Student: The target is a YhcH/YjgK/YiaL family protein from Endozoicomonas.

Target sequence: MIFDHISNKEKYRGLPWLYGALEAMAPVTSETFEPGQIVIDEKTLFLNCNAYNSKLESDCFFESHKEYIDVHLMISGEEVIGHNEESLLEVTKAYDAEGDAILYQGNIQTQFVLKAGWFAVFLPGEPHLVGLQCGDDSVPVKKIVAKVAGRLASL

Starting minibinder sequence: SIEKLKSLKEARKAFREAMAEIIRRNRKNPKRVKLLIEMLVNVFKVRFGGEEFEKDYEKKLKKFLK

In silico complex, binder last:
């Protein structure tokens, strides 16, 4: 798990799979953002450009992936992201290969605010809860999730 | 795929073909073309380095935006 600001991307040159994902997303601004999927390199790197409103904890859930690494970059807005250990969560949906996801419920052990310009990395098997509102108000979010082939983290 | 390219010559050819495809699919939206090609340039530079992709990018994009 990594949490950092995009202005520090140069320190990740030693992790080409991460640096490559950050460089792919770097040109995107709030003005140029469009919801949808951008395939950069088929099955190796693609971008899910998501627009939504942040939500109450009761509407959030944990998930993990098996095939892809997640790189979350906030373009506009903010959300709370939560993490916990898989062994401390309850599986609510078994792995769905079509969605590349296991779903969970449970407590947040660690949380942080993902603001514009910040990114978070979740390796395969690392549970994360996303989209949680920072306070009492729901806000619009423009967020990119880069999906990177999980095998590249082992190199 | 980009991962499988083995030489700079192959990479430059693939890059030019990918730029042409981006332009073909998005030509009614010049801002979108610019964004997608900038993403592509950045990814190729990470893998292969080089000023060669910057040259190809500038030449192709400049012609398109005229």
């Amino acid at each position: 798990m990594i949490f950092d600001h995009i202005s520090n991307k140069e320190k990740y040159r030693g992790l080409p799979w991460l640096y490559g994902a950050l460089e792919a997303m770097a040109p995107v601004t709030s003005e140029t953002f469009e919801p949808g999927q951008i395939v950069i390199d088929e099955k190796t790197l693609f971008l899910n450009c998501n627009a939504y409103n942040s939500k109450l904890e009761s509407d959030c859930f944990f998930e993990s992936h098996k095939e892809y690494i997640d790189v979350h970059l906030m373009i506009s807005g903010e959300e709370v992201i939560g993490h916990n250990e898989e062994s401390l969560l309850e599986v609510t949906k078994a792995y769905d290969a079509e969605g590349d996801a296991i779903l969970y419920q449970g407590n947040i052990q660690t949380q942080f605010v993902l603001k514009a310009g910040w990114f978070a990395v979740f390796l395969p098997g690392e549970p994360h809860l996303v989209g949680l509102q920072c306070g009492d108000d729901s806000v619009p979010v423009k967020k990119i999730v880069a999906k990177v082939a999980g095998r590249l983290a082992s190199l | 795929s980009i991962e499988k390219l083995k030489s700079l010559k192959e990479a430059r050819k693939a890059f030019r073909e990918a730029m042409a495809e981006i332009i073909r699919r998005n030509r009614k939206n010049p801002k979108r073309v610019k964004l997608l090609i900038e993403m592509l340039v950045n990814v190729f530079k990470v893998r292969f380095g080089g000023e060669e992709f910057e040259k190809d990018y500038e030449k192709k994009l400049k012609k398109f935006l005229k």

Tutor: All structures and binding effects here come from computation, not measurement.

Student: What does Glu38Val + Val43Met do to the binder?

Tutor: It is expected to reduce affinity, so the starting design remains the parent. Both positions lie in helix 2. Val38 touches target Pro27 as glutamate does, while Met43 keeps valine's contacts with target Ala24 and Ile40 and also reaches Gly20 and Leu45. Binder Asn29 even gains a hydrogen bond to target Glu34, so the contacts don't explain the loss.

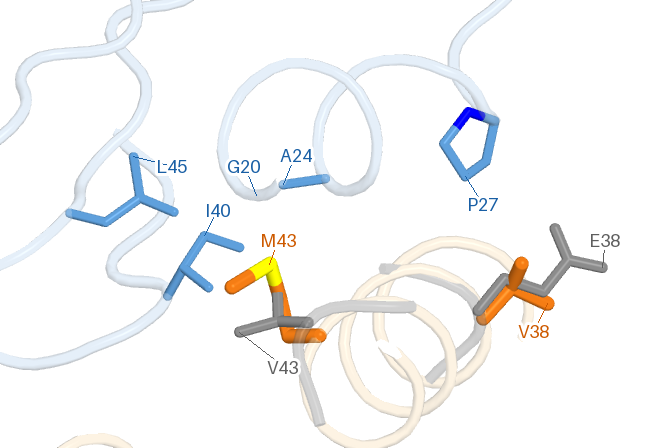
Val43Met and Glu38Val, with old side chains gray and new ones orange, beside target Gly20, Ala24, Pro27, Ile40 and Leu45 in blue. Here and below, any dashes link polar atoms that lie close in one sampled model; the text follows the consensus of the predictions, so the two can differ.

Student: What about Ala18Tyr + Met39Ile + Lys55Glu?

Tutor: This candidate is a better predicted binder and becomes the parent. In helix 2, Met39 touches target Ile38, Ile40 and Leu47, whereas Ile39 rests against Ala24, Pro27 and Ile40. Binder Ile2 also picks up target Ile40. A stiffer, branched side chain may suit this nonpolar patch, but the mutations in helices 1 and 3 could contribute despite making no lasting target contact.

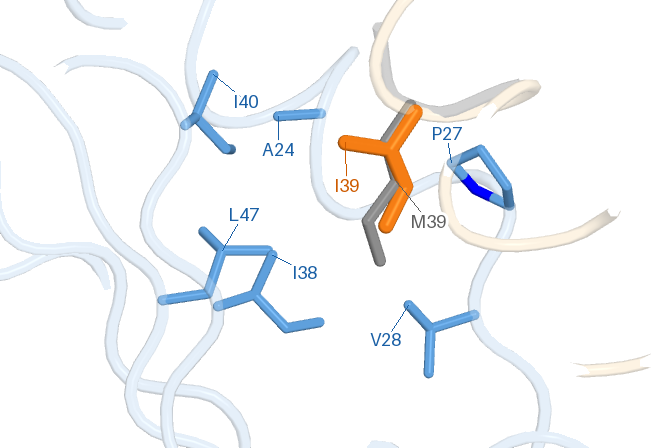
Met39Ile among target Ala24, Pro27, Val28, Ile38, Ile40 and Leu47.

Student: How does Leu36Val + Asn42Gln fare?

Tutor: Predicted affinity falls sharply, and the binder cannot be placed reliably. In the parent's helix 2, Leu36 leans on target Ile38, and Asn42 hydrogen-bonds to the backbone of target Glu23. Valine may fall short and glutamine may overshoot, though their effects can't be separated.

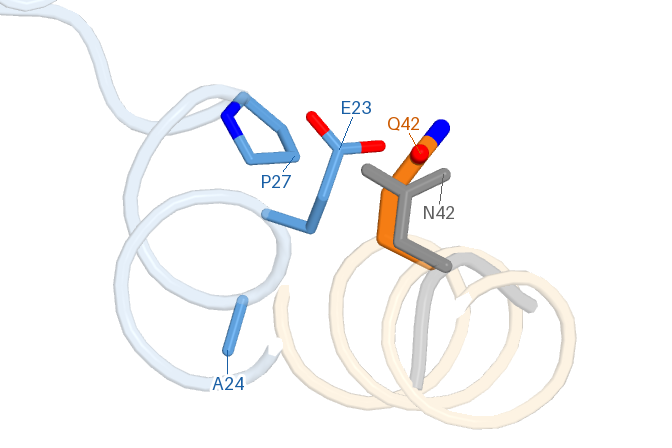
Asn42Gln near target Glu23, Ala24 and Pro27.

Student: And Glu3Arg + Leu36Ala?

Tutor: It is a far poorer predicted binder, with no dependable bound structure. The parent's Glu3, in the N-terminal loop, forms a salt bridge with target Arg151 and hydrogen-bonds to target Thr44. Arginine would probably turn that attraction into repulsion, while alanine at 36 offers target Ile38 little nonpolar surface.

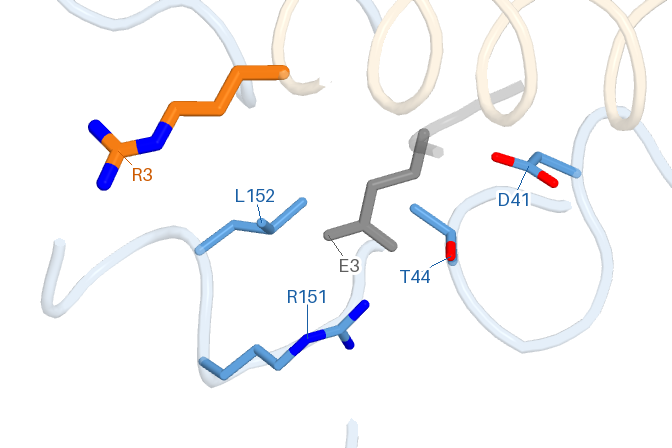
Glu3Arg superimposed on the parent's pose, with target Asp41, Thr44, Arg151 and Leu152.

Student: What happens with Ile2Gln + Leu35Lys + Leu36Asn?

Tutor: These mutations are expected to reduce affinity greatly, and the binder's position becomes uncertain. In the parent, Ile2 touches target Ile40 and Asp41, Leu35 covers target Pro27, Val28 and Thr32, and Leu36 meets target Ile38. Polar replacements would have to shed water against a largely nonpolar surface, a plausible cost.

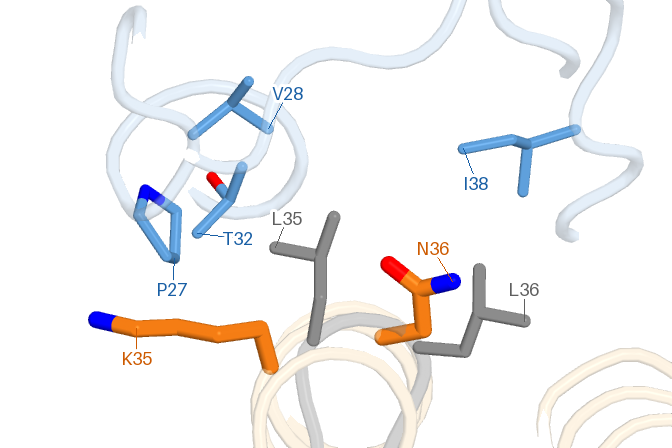
Leu35Lys and Leu36Asn beside target Pro27, Val28, Thr32 and Ile38.

Student: How about Leu35His + Glu38Lys + Val43Thr?

Tutor: That gives a much poorer predicted binder, without a trustworthy pose. Histidine puts a polar ring at leucine's nonpolar site, lysine reverses the charge beside target Pro27, and threonine brings a hydroxyl to where valine meets target Ala24 and Ile40. Any of these could be responsible.

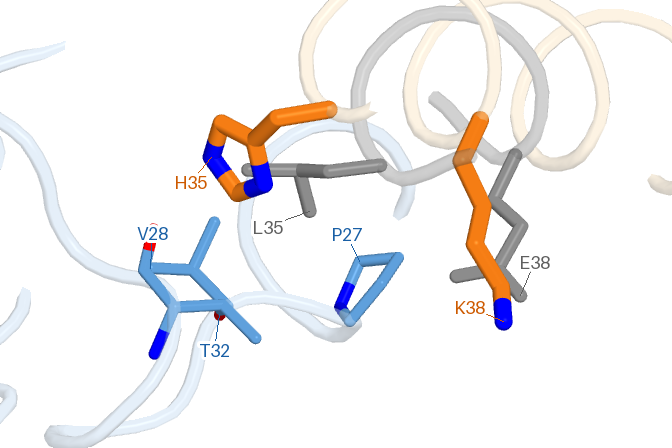
Leu35His and Glu38Lys with target Pro27, Val28 and Thr32.

Student: What does Glu38Ala do alone?

Tutor: It is expected to reduce affinity, so the parent keeps glutamate. Either side chain touches target Pro27, and the contacts offer no clear reason. Glutamate's length or charge may help in this parent.

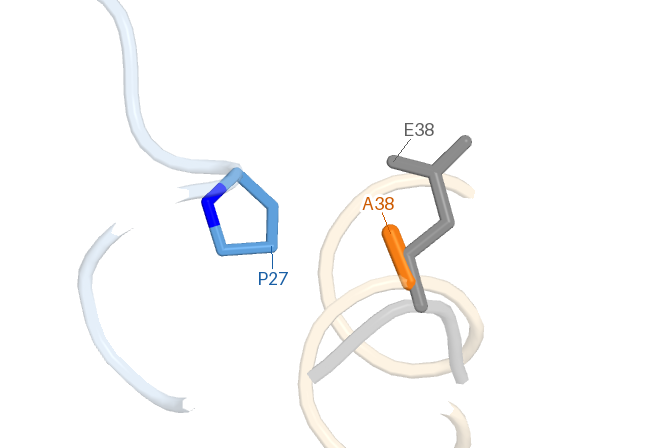
Glu38Ala next to target Pro27.

Student: And Leu35Trp + Val43Asn?

Tutor: Expected affinity drops steeply, and no reliable complex emerges. Tryptophan may be too bulky for leucine's place against target Pro27, Val28 and Thr32. Alternatively, asparagine's amide may be poorly tolerated against nonpolar target Ala24 and Ile40.

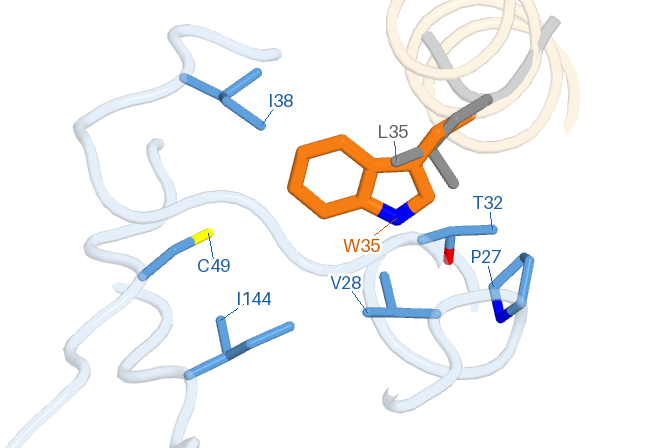
Leu35Trp with target Pro27, Val28, Thr32, Ile38, Cys49 and Ile144.

Student: What comes of Glu3Tyr + Glu38Pro?

Tutor: This candidate is a poorer predicted binder. Tyr3 rests on target Asp41 but gives up glutamate's hydrogen bonds and its salt bridge to target Arg151. Neighbouring Ile2 loses its hold on target Ile40 and Asp41. Pro38 still touches target Pro27, though proline can strain a helix. New contacts from binder Leu35 to target Ile38 and binder Ile39 to target Val28 apparently don't compensate.

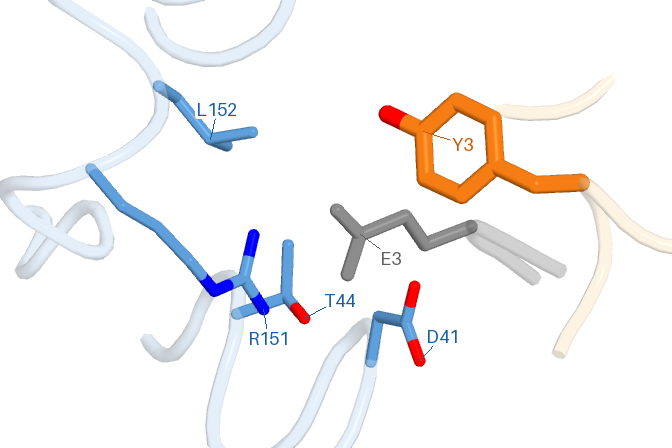
Glu3Tyr near target Asp41, Thr44, Arg151 and Leu152.

Student: What about Val41Ala in the binder?

Tutor: It is expected to enhance affinity and is carried forward. Neither residue at this helix 2 position has a lasting contact with the target, so the effect is presumably indirect. Alanine favors helices more than valine does and may steady the helix bearing most of the interface.

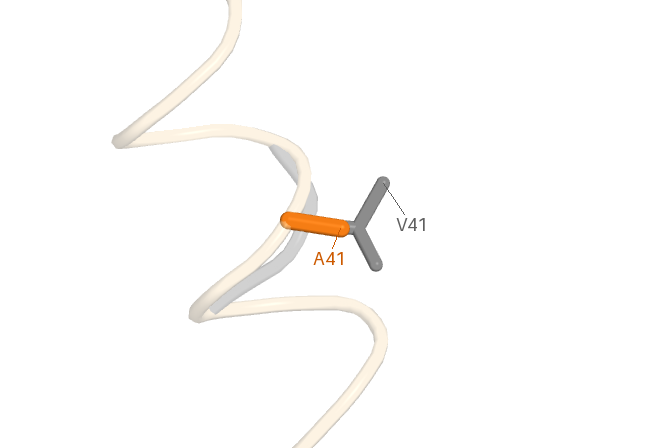
Val41Ala, with no target residue close enough to be drawn.

Student: How does Glu3Pro + Ile39Val compare with that parent?

Tutor: It is a far poorer predicted binder. Pro3 loses glutamate's links to target Asp41, Thr44 and Arg151, as might be expected without a carboxylate or backbone NH. Val39 retains target Ala24, Pro27 and Ile40, and binder Arg47 gains a salt bridge to target Asp41. The contacts point toward position 3, although the smaller valine may also cost something.

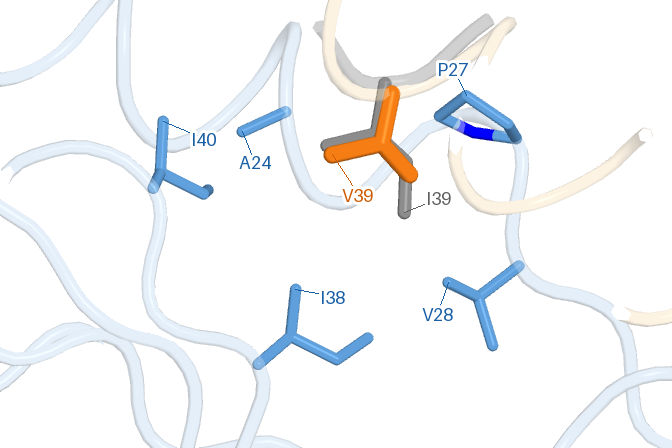
Ile39Val among target Ala24, Pro27, Val28, Ile38 and Ile40.

Student: And Ser1Gly + Arg47Lys + Lys63Glu?

Tutor: A large loss of affinity is predicted, with no reliable placement. The parent's Ser1 only grazes target Asp41, while Arg47 in helix 2 and Lys63 in helix 3 have no persistent target partner. Those contacts leave the result unexplained.

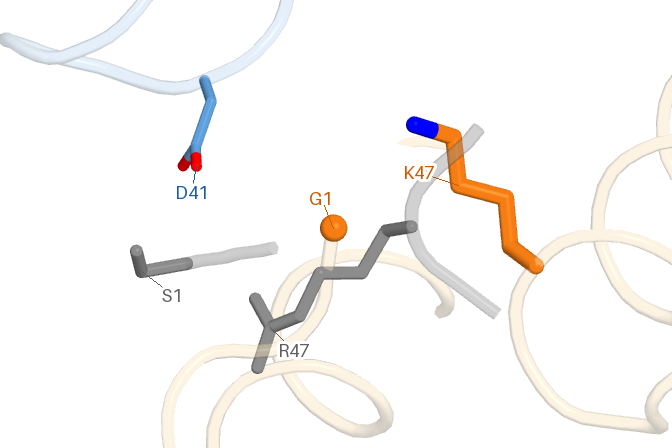
Arg47Lys and Ser1Gly overlaid on the parent's pose, with target Asp41.

Student: What does Leu8Lys + Lys9Ala + Lys63Glu do?

Tutor: It is expected to reduce affinity strongly, again leaving the pose uncertain. None of these positions in helices 1 and 3 consistently touches the target in the parent, so folding or overall charge may be involved. Lys63Glu is shared with the previous candidate, which makes it a suspect, but neither candidate isolates it.

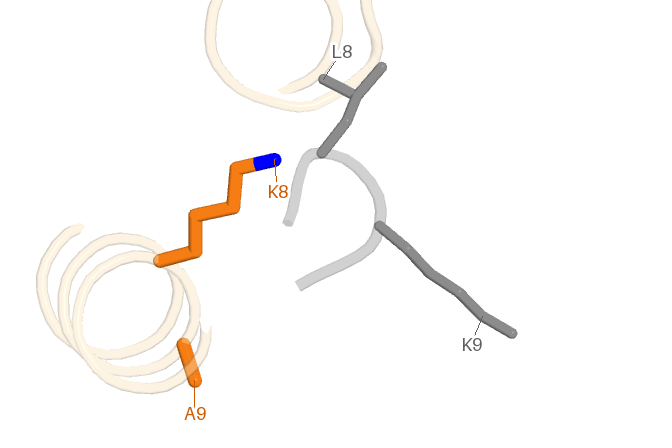
Leu8Lys and Lys9Ala overlaid on the parent's pose, with no target residue near enough to show.

Student: What about Glu38Ala + Tyr57Ala?

Tutor: The pair is expected to enhance affinity, and both mutations enter the parent. Ala38 keeps the contact with target Pro27, while position 57 in helix 3 makes no stable target contact before or after. Glu38Ala alone is unfavorable in the earlier parent, so the gain may come from Tyr57Ala, from the combination, or from having binder Ala41 present.

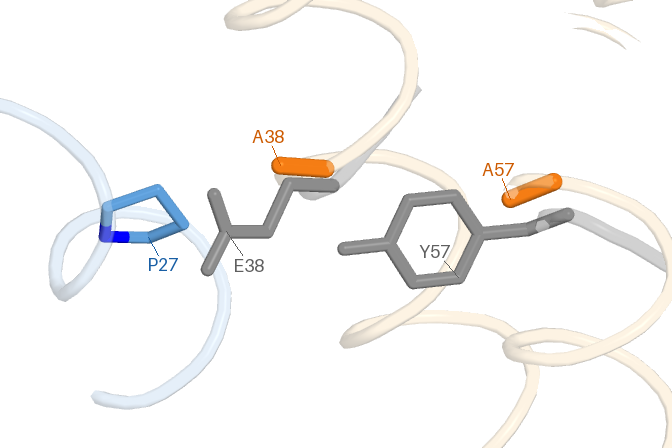
Glu38Ala and Tyr57Ala, shown with target Pro27.

Student: How does Glu3Ala + Leu36Gln fare?

Tutor: It makes a much poorer predicted binder. Ala3 preserves the backbone hydrogen bond to target Asp41 but loses the bonds to target Thr44 and Arg151. Gln36 still touches target Ile38, now with a polar side chain. Binder Arg32 also stops packing against target Glu34 and Ile38, and binder Val46 loses target Gly20. Both mutations may contribute to this loosening.

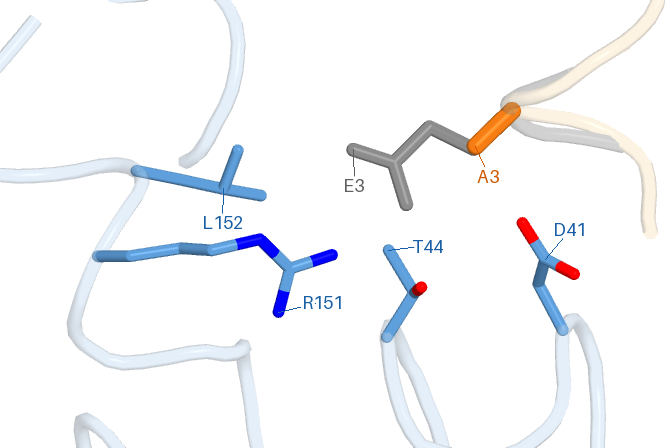
Glu3Ala beside target Asp41, Thr44, Arg151 and Leu152.

Student: And Ser1Gly + Arg16Lys + Arg24Lys?

Tutor: Predicted affinity is about the same, so the parent stays. Gly1 brushes target Asp41 as serine does, and the helix 1 mutations preserve charge at positions with no lasting target contact.

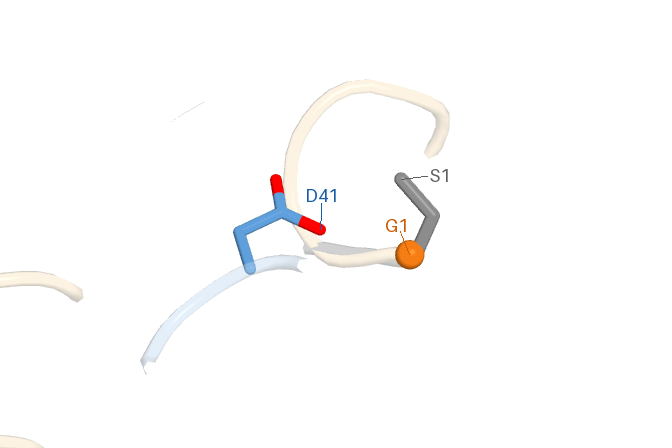
Ser1Gly near target Asp41.

Student: What about Ser1Gly + Ser7Thr?

Tutor: No appreciable change in affinity is expected, and neither mutation is kept. Position 1 still only skims target Asp41, and loop position 7 has no regular target partner as serine or threonine.

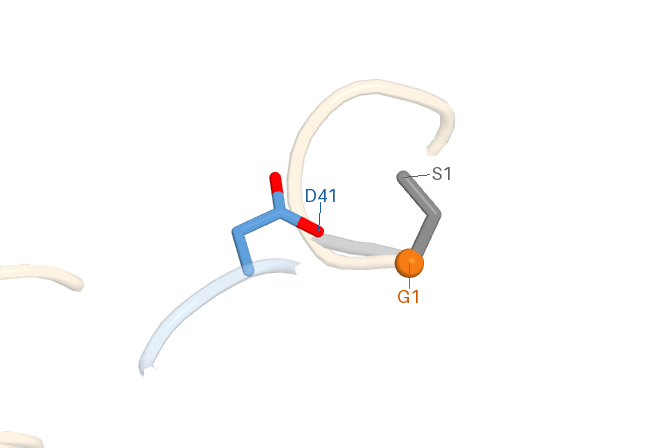
Ser1Gly in this candidate, alongside target Asp41.

Student: What happens with Glu3Gln + Asn29Trp + Asn42Phe?

Tutor: This candidate is a far poorer predicted binder, with no convincing pose. Glutamine lacks the charge that pairs with target Arg151. The aromatic residues remove the amides through which loop residue Asn29 bonds to target Glu34 and Asn42 to the backbone of target Glu23. Lost polar pairing and added bulk are both plausible causes.

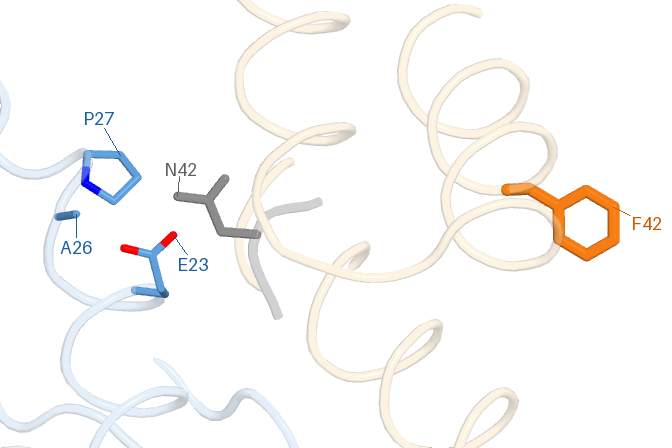
Asn42Phe superimposed on the parent's pose, with target Glu23, Ala26 and Pro27.

Student: And Arg32His + Ile39Phe + Val46Tyr?

Tutor: They are expected to reduce affinity greatly, and the bound arrangement is uncertain. Histidine, shorter and mostly neutral, is unlikely to preserve Arg32's salt bridge to target Glu34. Phenylalanine may crowd target Ala24, Pro27 and Ile40, and tyrosine may not fit where Val46 meets target Tyr19, Gly20 and Glu23.

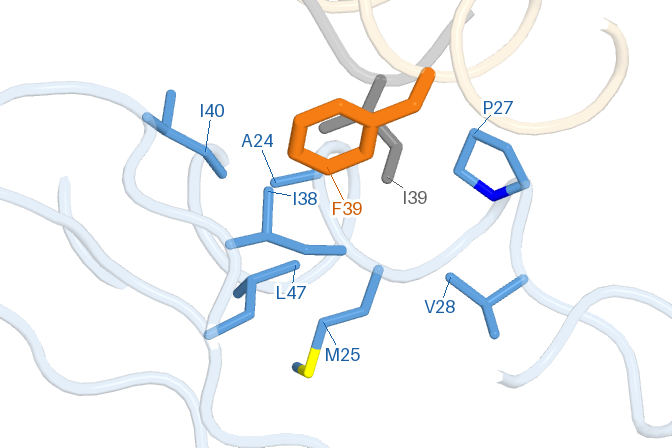
Ile39Phe overlaid on the parent's pose, with target residues including Ala24, Pro27, Ile38 and Ile40.

Student: Which design is best overall?

Tutor: The parent carrying Ala18Tyr + Glu38Ala + Met39Ile + Val41Ala + Lys55Glu + Tyr57Ala. It is a far better predicted binder than the start, and its interface is modelled with confidence.

Final sequence: SIEKLKSLKEARKAFREYMAEIIRRNRKNPKRVKLLIAILANVFKVRFGGEEFEEDAEKKLKKFLK

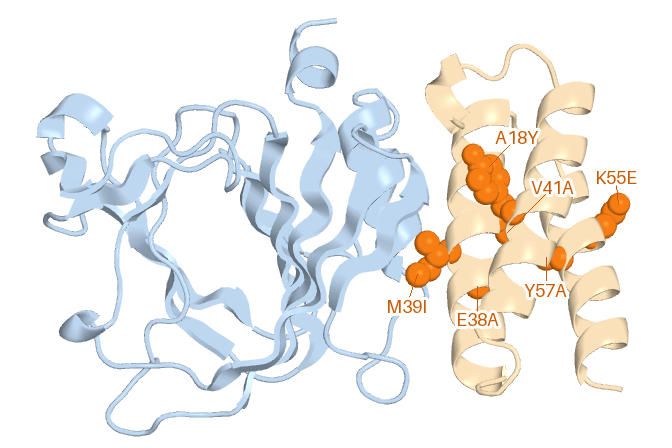
The whole final complex, with the target pale blue, the binder pale orange and side chains that differ from the start as orange spheres.

Student: What does this target want from a binder?

Tutor: The predictions favor a helix presenting moderately sized aliphatic side chains. Binder Leu35, Leu36, Ile39 and Val43 cover the target patch formed by Ala24, Pro27, Val28, Ile38 and Ile40, while binder Val46 lies against target Tyr19 and Gly20.

Around that patch, they favor matched polar partners: binder Glu3 with target Arg151 and Thr44, binder Asn29 and Arg32 with target Glu34, and binder Asn42 with the backbone of target Glu23. Binder Ile2 and Glu3 add backbone hydrogen bonds to target Asp41. Outside the contacts, alanine is preferred to valine at binder position 41, while Ala38 and Ala57 are supported only together.

The predictions disfavor candidates that replace Glu3 or Asn42, shorten Leu36, or put polar or bulky aromatic residues on the aliphatic face. Most of that evidence comes from combined mutations, so the overall pattern is firmer than the verdict on any single position.